The target was the C-terminal domain-containing flagellar motor switch protein FliG, from bacteria.

Target sequence: MTRVEESNSMTGNDASHEPEPASKAVVVVKVFDDLAKVDDEFLRQLSTRVHLIDLAYAFGYGDAALRDRLMSIVRPGLAEQMRSAIAMAKVSNERYPVDETVRTSRARVMDIAKRVLGDQV

Starting nanobody (VHH), numbered sequentially along the chain: QVQLVESGGGLVQAGGSLRLSCAASGSIISRYTVGWYRQAPGKQRDFLAVINPGDVTGYADSVKGRFTISRDNAKNTAYLQMNSLKVEDTAVYYCAALTREDLSGLYWGQGTQVTVSS

Co-folded model of the target and the binder:
């Protein structure tokens, strides 16, 4: 294997390894938590199209890893604004259940995410 | 674009009261979620209080029961009433505004100094 030594191992080395990369290129975004699966450029584009108040409610609750990832990839100025806005969101809104407000903001984020995917696809 | 100007800061004795104002221009303050923050030297800017367009309010634990946020739409102004002031409340106080109607992010005032003397 310059040939073949690895002909059968070509299957072991080549065939079994190569389908994985192709399947990773397909990202299905149905629900908010699927945003953990998208690449950084997609999240960055999304963040520039979403109002800060929706970023704060949608990403300020739940999965801290997704929030922290997003804040690490956006411009430092936006990250600072997100930190301040999330603080507002965490202690406000006693008139409405927090989960309803979060759900509404996440629905808005998902509508924009689908448009970003549509523009790229 | 909204512009925010804080006023009402100054020197006050511990145990005293002070009312800060956040006057808005260039837009209608009732369309914004408005917050108050403070920053003491060498510290991060701390969240204090918030009021949203639906008049829902919230407070940081450190000021709950002592501070009250409010808004007067006719004057296009938000307020922070600060009671039972402590030396630890000494800081520059900032108001901030956020709205879904504007993609520019948080708007900040320039700040007003509050100094609480013992």
């Amino acid at each position: 294997m310059t040939r073949v030594e690895e002909s059968n191992s070509m299957t072991g080395n080549d065939a079994s390894h190569e389908p994985e990369p192709a399947s990773k290129a397909v990202v299905v975004v149905k629900v908010f938590d699927d945003l953990a699966k998208v690449d950084d450029e997609f999240l960055r584009q999304l963040s520039t199209r979403v109002h800060l108040i929706d970023l704060a409610y949608a990403f300020g609750y739940g999965d801290a890893a997704l929030r922290d990832r997003l804040m690490s990839i956006v411009r430092p100025g936006l990250a600072e604004q997100m930190r301040s806005a999330i603080a507002m969101a965490k202690v406000s809104n006693e008139r409405y259940p927090v989960d309803e407000t979060v759900r509404t903001s996440r629905a808005r984020v998902m509508d924009i995410a689908k448009r970003v995917l549509g523009d790229q696809v | 674009q909204v512009q925010l100007v804080e006023s009402g800061g100054g020197l006050v004795q511990a145990g005293g009261s002070l009312r800060l104002s956040c006057a808005a221009s260039g837009s209608i303050i009732s369309r914004y979620t408005v917050g108050w923050y403070r920053q003491a030297p060498g510290k991060q800017r701390d969240f204090l209080a918030v009021i949203n367009p639906g008049d829902v309010t919230g407070y940081a634990d450190s000021v709950k029961g002592r501070f009250t946020i409010s808004r007067d739409n006719a004057k296009n102004t938000a307020y922070l009433q600060m009671n039972s002031l402590k030396v630890e409340d000494t800081a520059v106080y900032y108001c901030a505004a956020l709205t879904r109607e504007d993609l520019s992010g948080l708007y900040w005032g320039q700040g007003t100094q509050v100094t609480v003397s013992s």

All structures and outcomes below were computed, and none was tested by experiment.

In round 1, V56I/R100Y was predicted to be tolerated, with little change from the starting design, which remained the reference. In CDR2, I56 kept the valine's packing on target R95 and added E94. In CDR3, R100 had formed a salt bridge with target D54 but lay near the like-charged R108. Y100 hydrogen-bonded to both and still packed on target I53, so losing the salt bridge may have been offset by removing the repulsion.

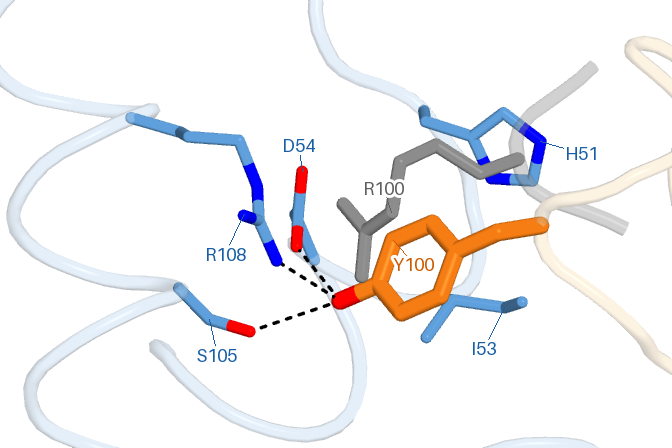
R100Y near target I53, D54 and R108, with the old side chain gray, the new one orange and target residues blue. These views use one predicted model apiece and draw its polar contacts as dashes; the description keeps to bonds found in a majority of the models.

V56T/L106M, in round 2, was predicted to bind better and became the reference. T56 gave up packing on target R95 and only grazed N93 and Y96. In CDR3, M106 retained the leucine's contacts with target L52 and S84, added A85, and replaced packing on Q81 with a backbone hydrogen bond. Flexible methionine may fit this helical surface better, although neither mutation was tested alone.

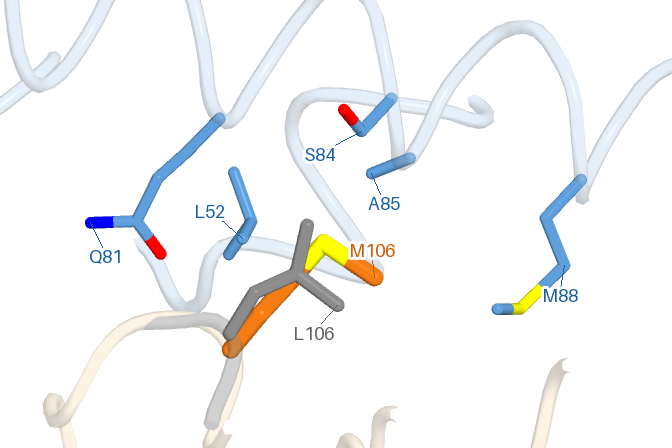
L106M beside target L52, Q81, S84 and A85.

Round 3 introduced R31K/G58D, which was predicted to be damaging. CDR1 position 31 made no lasting target contact with either side chain. In CDR2, D58 lost the glycine's faint contact with target V91, and the hydrogen bond from binder M106 to target Q81 also disappeared. The cost could not be assigned to either mutation.

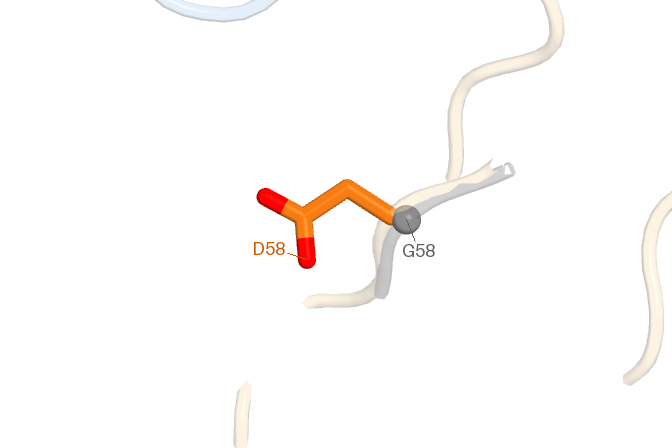
G58D, with the old binder laid onto the new pose and no target residue close enough to draw.

For L98E in round 4, the prediction was much worse binding. L98, in CDR3, had packed on target L52, I53 and M88, whereas the variant could not be placed reliably. Burying a carboxylate against this hydrophobic patch was probably too costly.

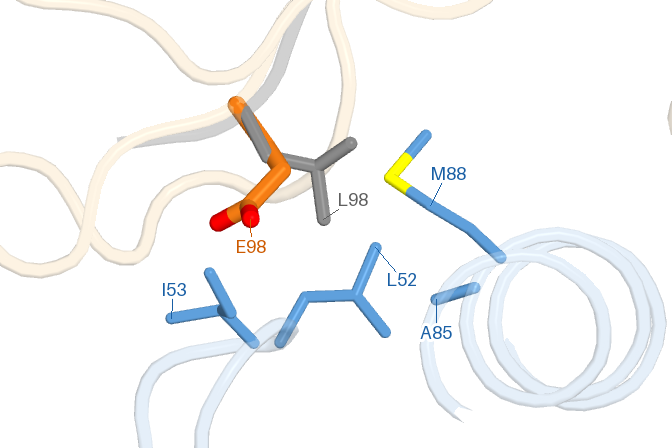
L98E laid onto the earlier pose, near target L52, I53 and M88.

Round 5 tested L98F, also predicted to be strongly damaging. F98 still packed on target I53 and M88 but lost L52. Hydrophobicity alone thus seemed insufficient, perhaps because the broad, rigid ring fitted less well than an aliphatic chain.

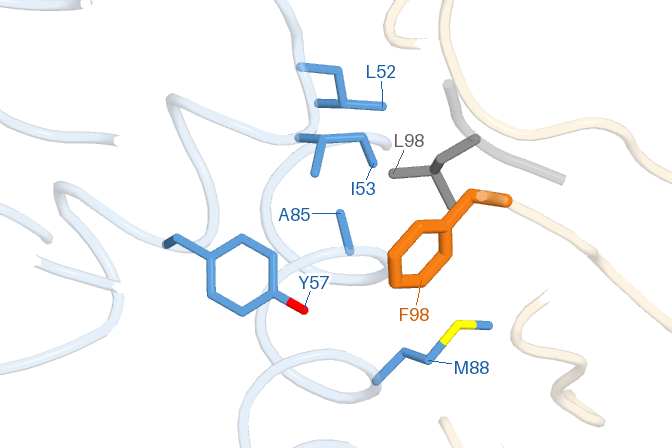
L98F among target L52, I53, Y57 and M88.

The G58A variant of round 6 was predicted to bind far worse. Alanine turned the glycine's faint contact with target V91 into packing, but binder V50 lost its own packing on V91, and binder Q44 lost target R83. Even a methyl group may have been enough to disturb how the nanobody sat.

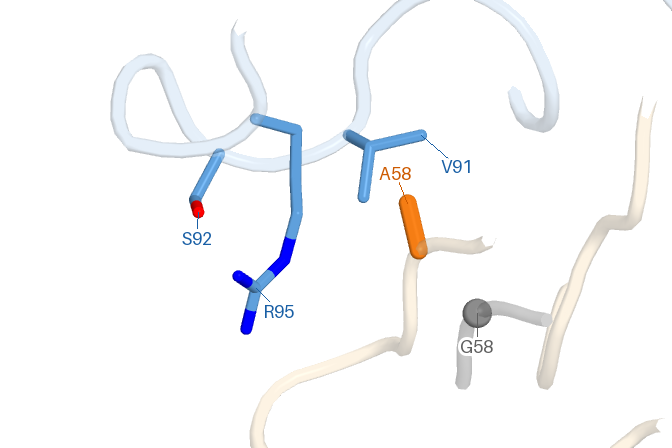
G58A near target V91, S92 and R95.

In round 7, G105W was predicted to be highly damaging. This CDR3 glycine had brushed target L52 and Q81, and with tryptophan no dependable binding mode emerged. The indole may have lacked room, or the loop may have needed glycine's backbone freedom.

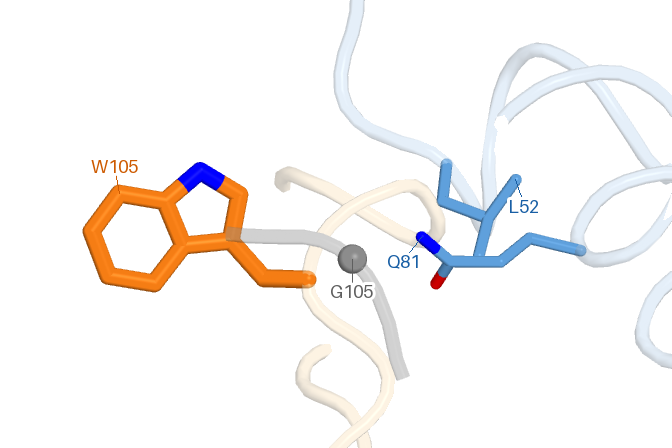
G105W laid onto the earlier pose, beside target L52 and Q81.

Round 8 combined T33I/G105D, and predicted binding was much worse. T33, in CDR1, had packed on target M88, but the variant's position was too uncertain to assign contacts. A need for glycine at 105 would fit both this round and the previous one, leaving the effect of I33 unknown.

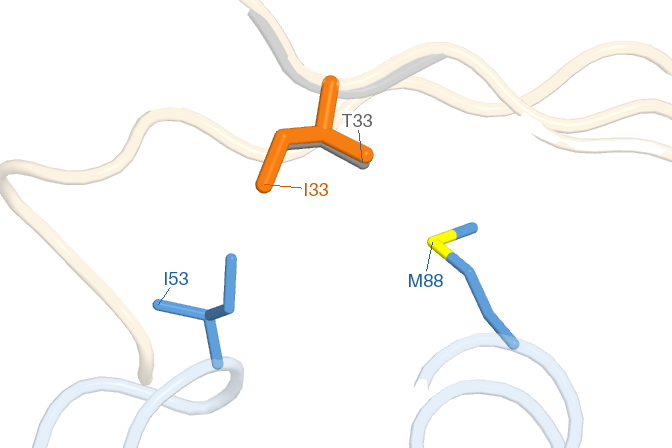
T33I laid onto the earlier pose, near target I53 and M88.

G58F/G105D, in round 9, was likewise predicted to be severely damaging. It replaced the glycines that had lightly touched target V91 and target L52 and Q81, respectively, and gave no reliable complex. Either mutation could have been responsible.

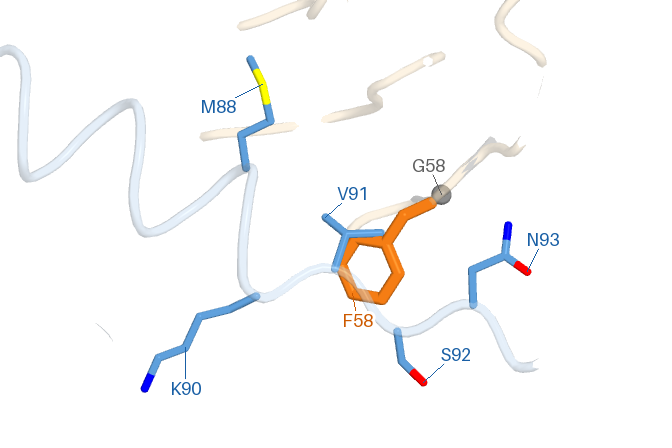
G58F laid onto the earlier pose, near target M88, V91 and S92.

With M106Y in round 10, the nanobody was predicted to bind far worse. M106 had packed on target L52, S84 and A85 and hydrogen-bonded to Q81 through its backbone; the variant had no well-defined placement. Since leucine and methionine both fitted, the site appeared to favor an aliphatic chain over a bulky ring.

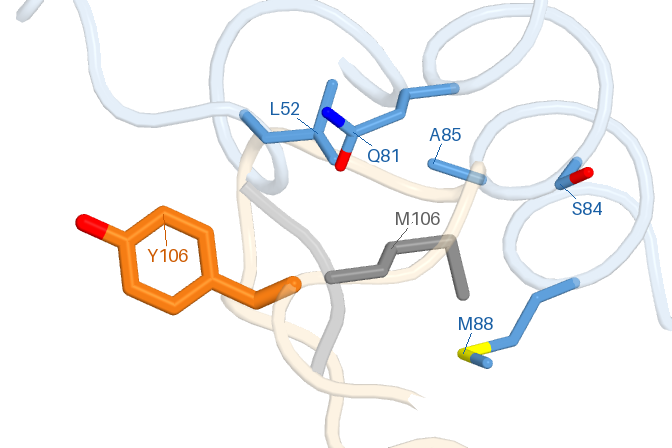
M106Y laid onto the earlier pose, among target L52, Q81, S84 and A85.

Round 11 tested L98I, which was predicted to be advantageous and was carried into the reference. I98 kept target L52 and I53 and exchanged M88 for H51, while the backbone hydrogen bond to H51 passed from binder R100 to T99. Unlike glutamate or phenylalanine, isoleucine preserved leucine's size and aliphatic character, and its earlier branching may have seated CDR3 more favorably.

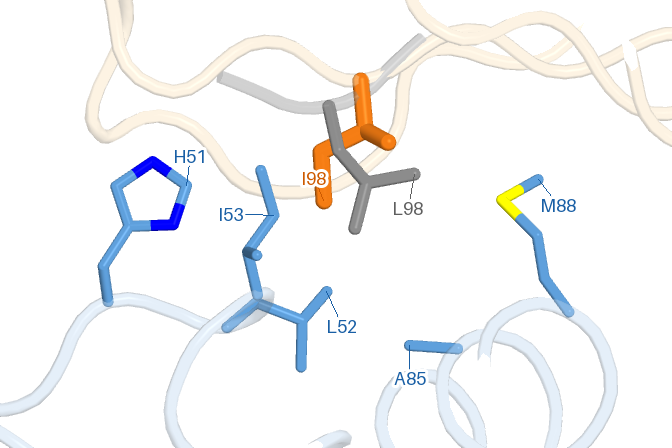
L98I near target H51, L52, I53 and M88.

In round 12, G58V was predicted to be very damaging. The glycine had lain just within reach of target V91, and the valine variant found no convincing pose. Every replacement at 58 had accompanied worse predicted binding, suggesting a need for minimal bulk or for glycine's backbone geometry.

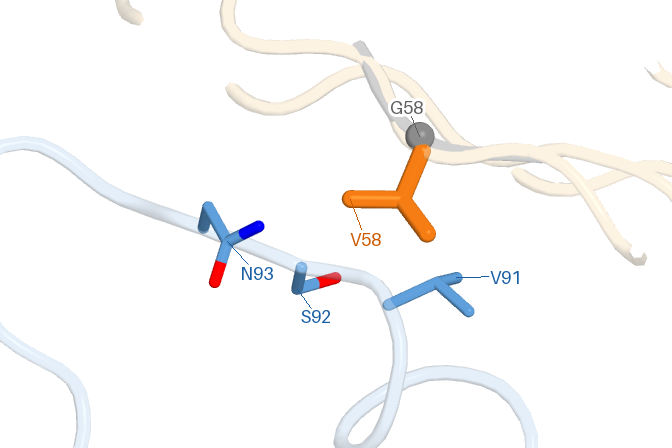
G58V laid onto the earlier pose, near target V91, S92 and N93.

The CDR3 pair T99I/R100L, in round 13, was predicted to bind much worse. I99 lost the threonine's backbone hydrogen bond to target H51. L100 still packed on target I53 and removed the like charge near R108, but forfeited the salt bridge to D54 and, unlike tyrosine, offered no hydrogen bonds in return. Binder I98 also lost target H51, and binder Q44 and R45 lost hydrogen bonds to target R83. These polar losses plausibly mattered, though the mutations were not separated.

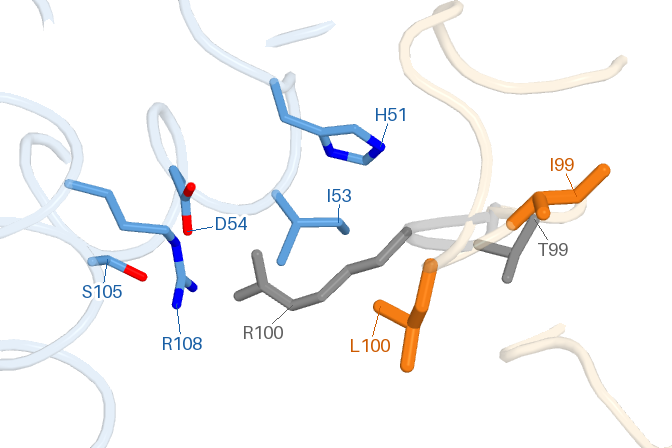
T99I/R100L near target H51, I53, D54 and R108.

T99N alone, in round 14, was predicted to be advantageous and became the reference. N99 also lost the hydrogen bond to target H51 and only grazed I53, so its own contacts did not explain the outcome. The pose shifted, however: in CDR2, N52 gained packing on target V91 and Y96, and P53 on Y96. Binder F47 released target M88 and V91, and binder I98 released H51. The benefit may have come indirectly, through closer engagement of CDR2 with the target loop.

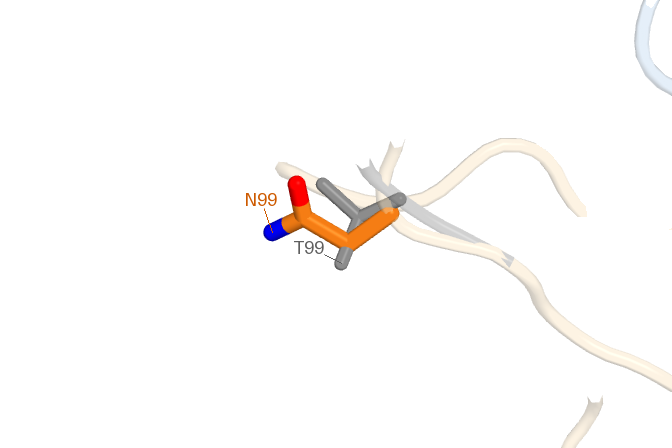
T99N, with the old binder laid onto the new pose and no target residue close enough to draw.

Round 15 introduced T33D, predicted to bind worse. D33 traded packing on target M88 for a hydrogen bond to S92. Binder F47 regained target M88 and V91, and binder I98 gained A85, but binder N52 lost target V91 and Y96, and binder G54 lost its backbone hydrogen bond to target R95. The new contacts apparently did not compensate for loosening CDR2.

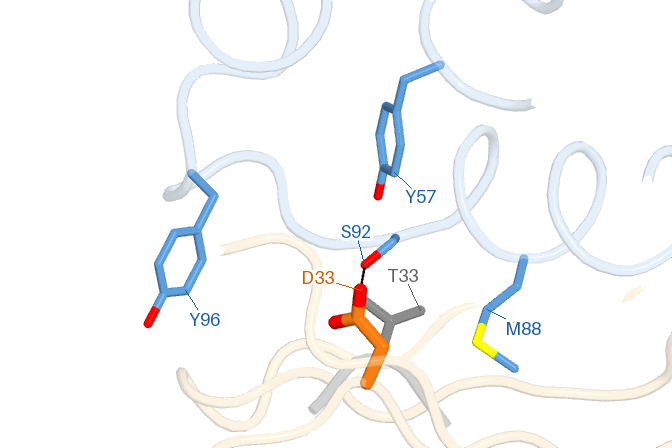
T33D near target M88, S92 and Y96.

In round 16, R100Q was predicted to be strongly damaging. In the reference's shifted pose, R100 had packed on target Y57, Y96 and T101 and hydrogen-bonded to Y96, T101 and the P97 backbone. The variant adopted a different pose, with Q100 hydrogen-bonded to target E80 and packed on R83 and S84. Glutamine probably lacked the reach and hydrogen-bonding capacity to hold arginine's place.

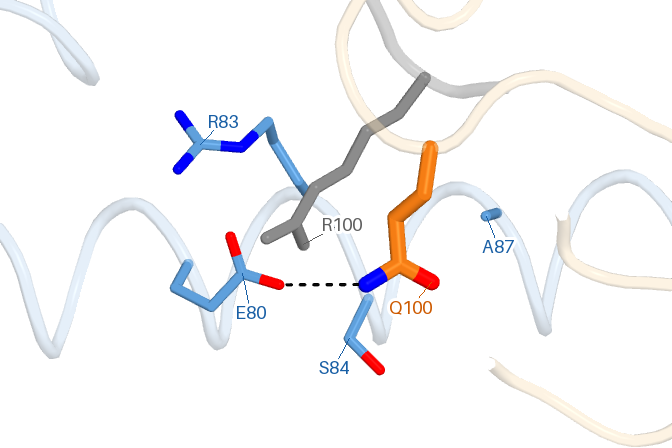
R100Q near target E80, R83 and S84, with the old binder laid onto the new pose.

The best design was that of round 14, carrying V56T/L98I/T99N/M106 in its sequence, the methionine coming from L106M. It was predicted to bind far better than the starting nanobody, with a confidently modelled interface.

Final sequence: QVQLVESGGGLVQAGGSLRLSCAASGSIISRYTVGWYRQAPGKQRDFLAVINPGDTTGYADSVKGRFTISRDNAKNTAYLQMNSLKVEDTAVYYCAAINREDLSGMYWGQGTQVTVSS

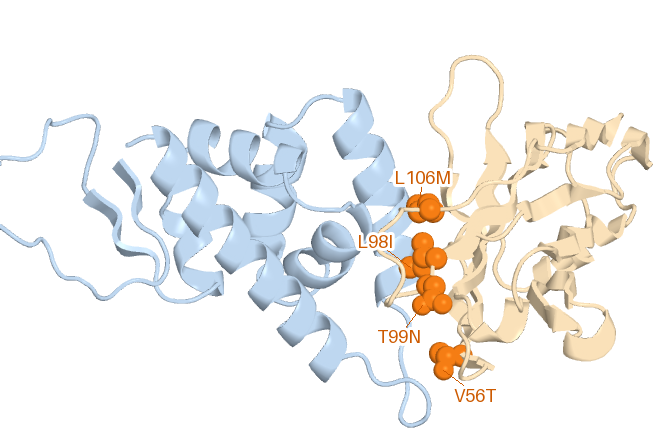
The final complex, with the target pale blue, the binder pale orange and side chains that differ from the start as orange spheres.

Overall, the predictions favored medium-sized aliphatic side chains against the target helices: binder I98 on target I53 and M88, and binder M106 on target S84 and A85. Binder T33, Y37, V50 and W108 added packing around target S84 and M88, binder F47 met target A87, and binder L103 covered target H51, I53, D54 and R108. The target loop from V91 to P97 favored hydrogen-bonding partners, supplied by binder N52, T56 and the G54 backbone and by the long side chain of binder R100. Asparagine at binder position 99 appeared to support this arrangement indirectly.

The predictions disfavored glutamate or phenylalanine at binder position 98, tyrosine at 106, aspartate at 33 and glutamine at 100. They also favored keeping binder G58 and G105, although both were varied only before the pose shifted in round 14.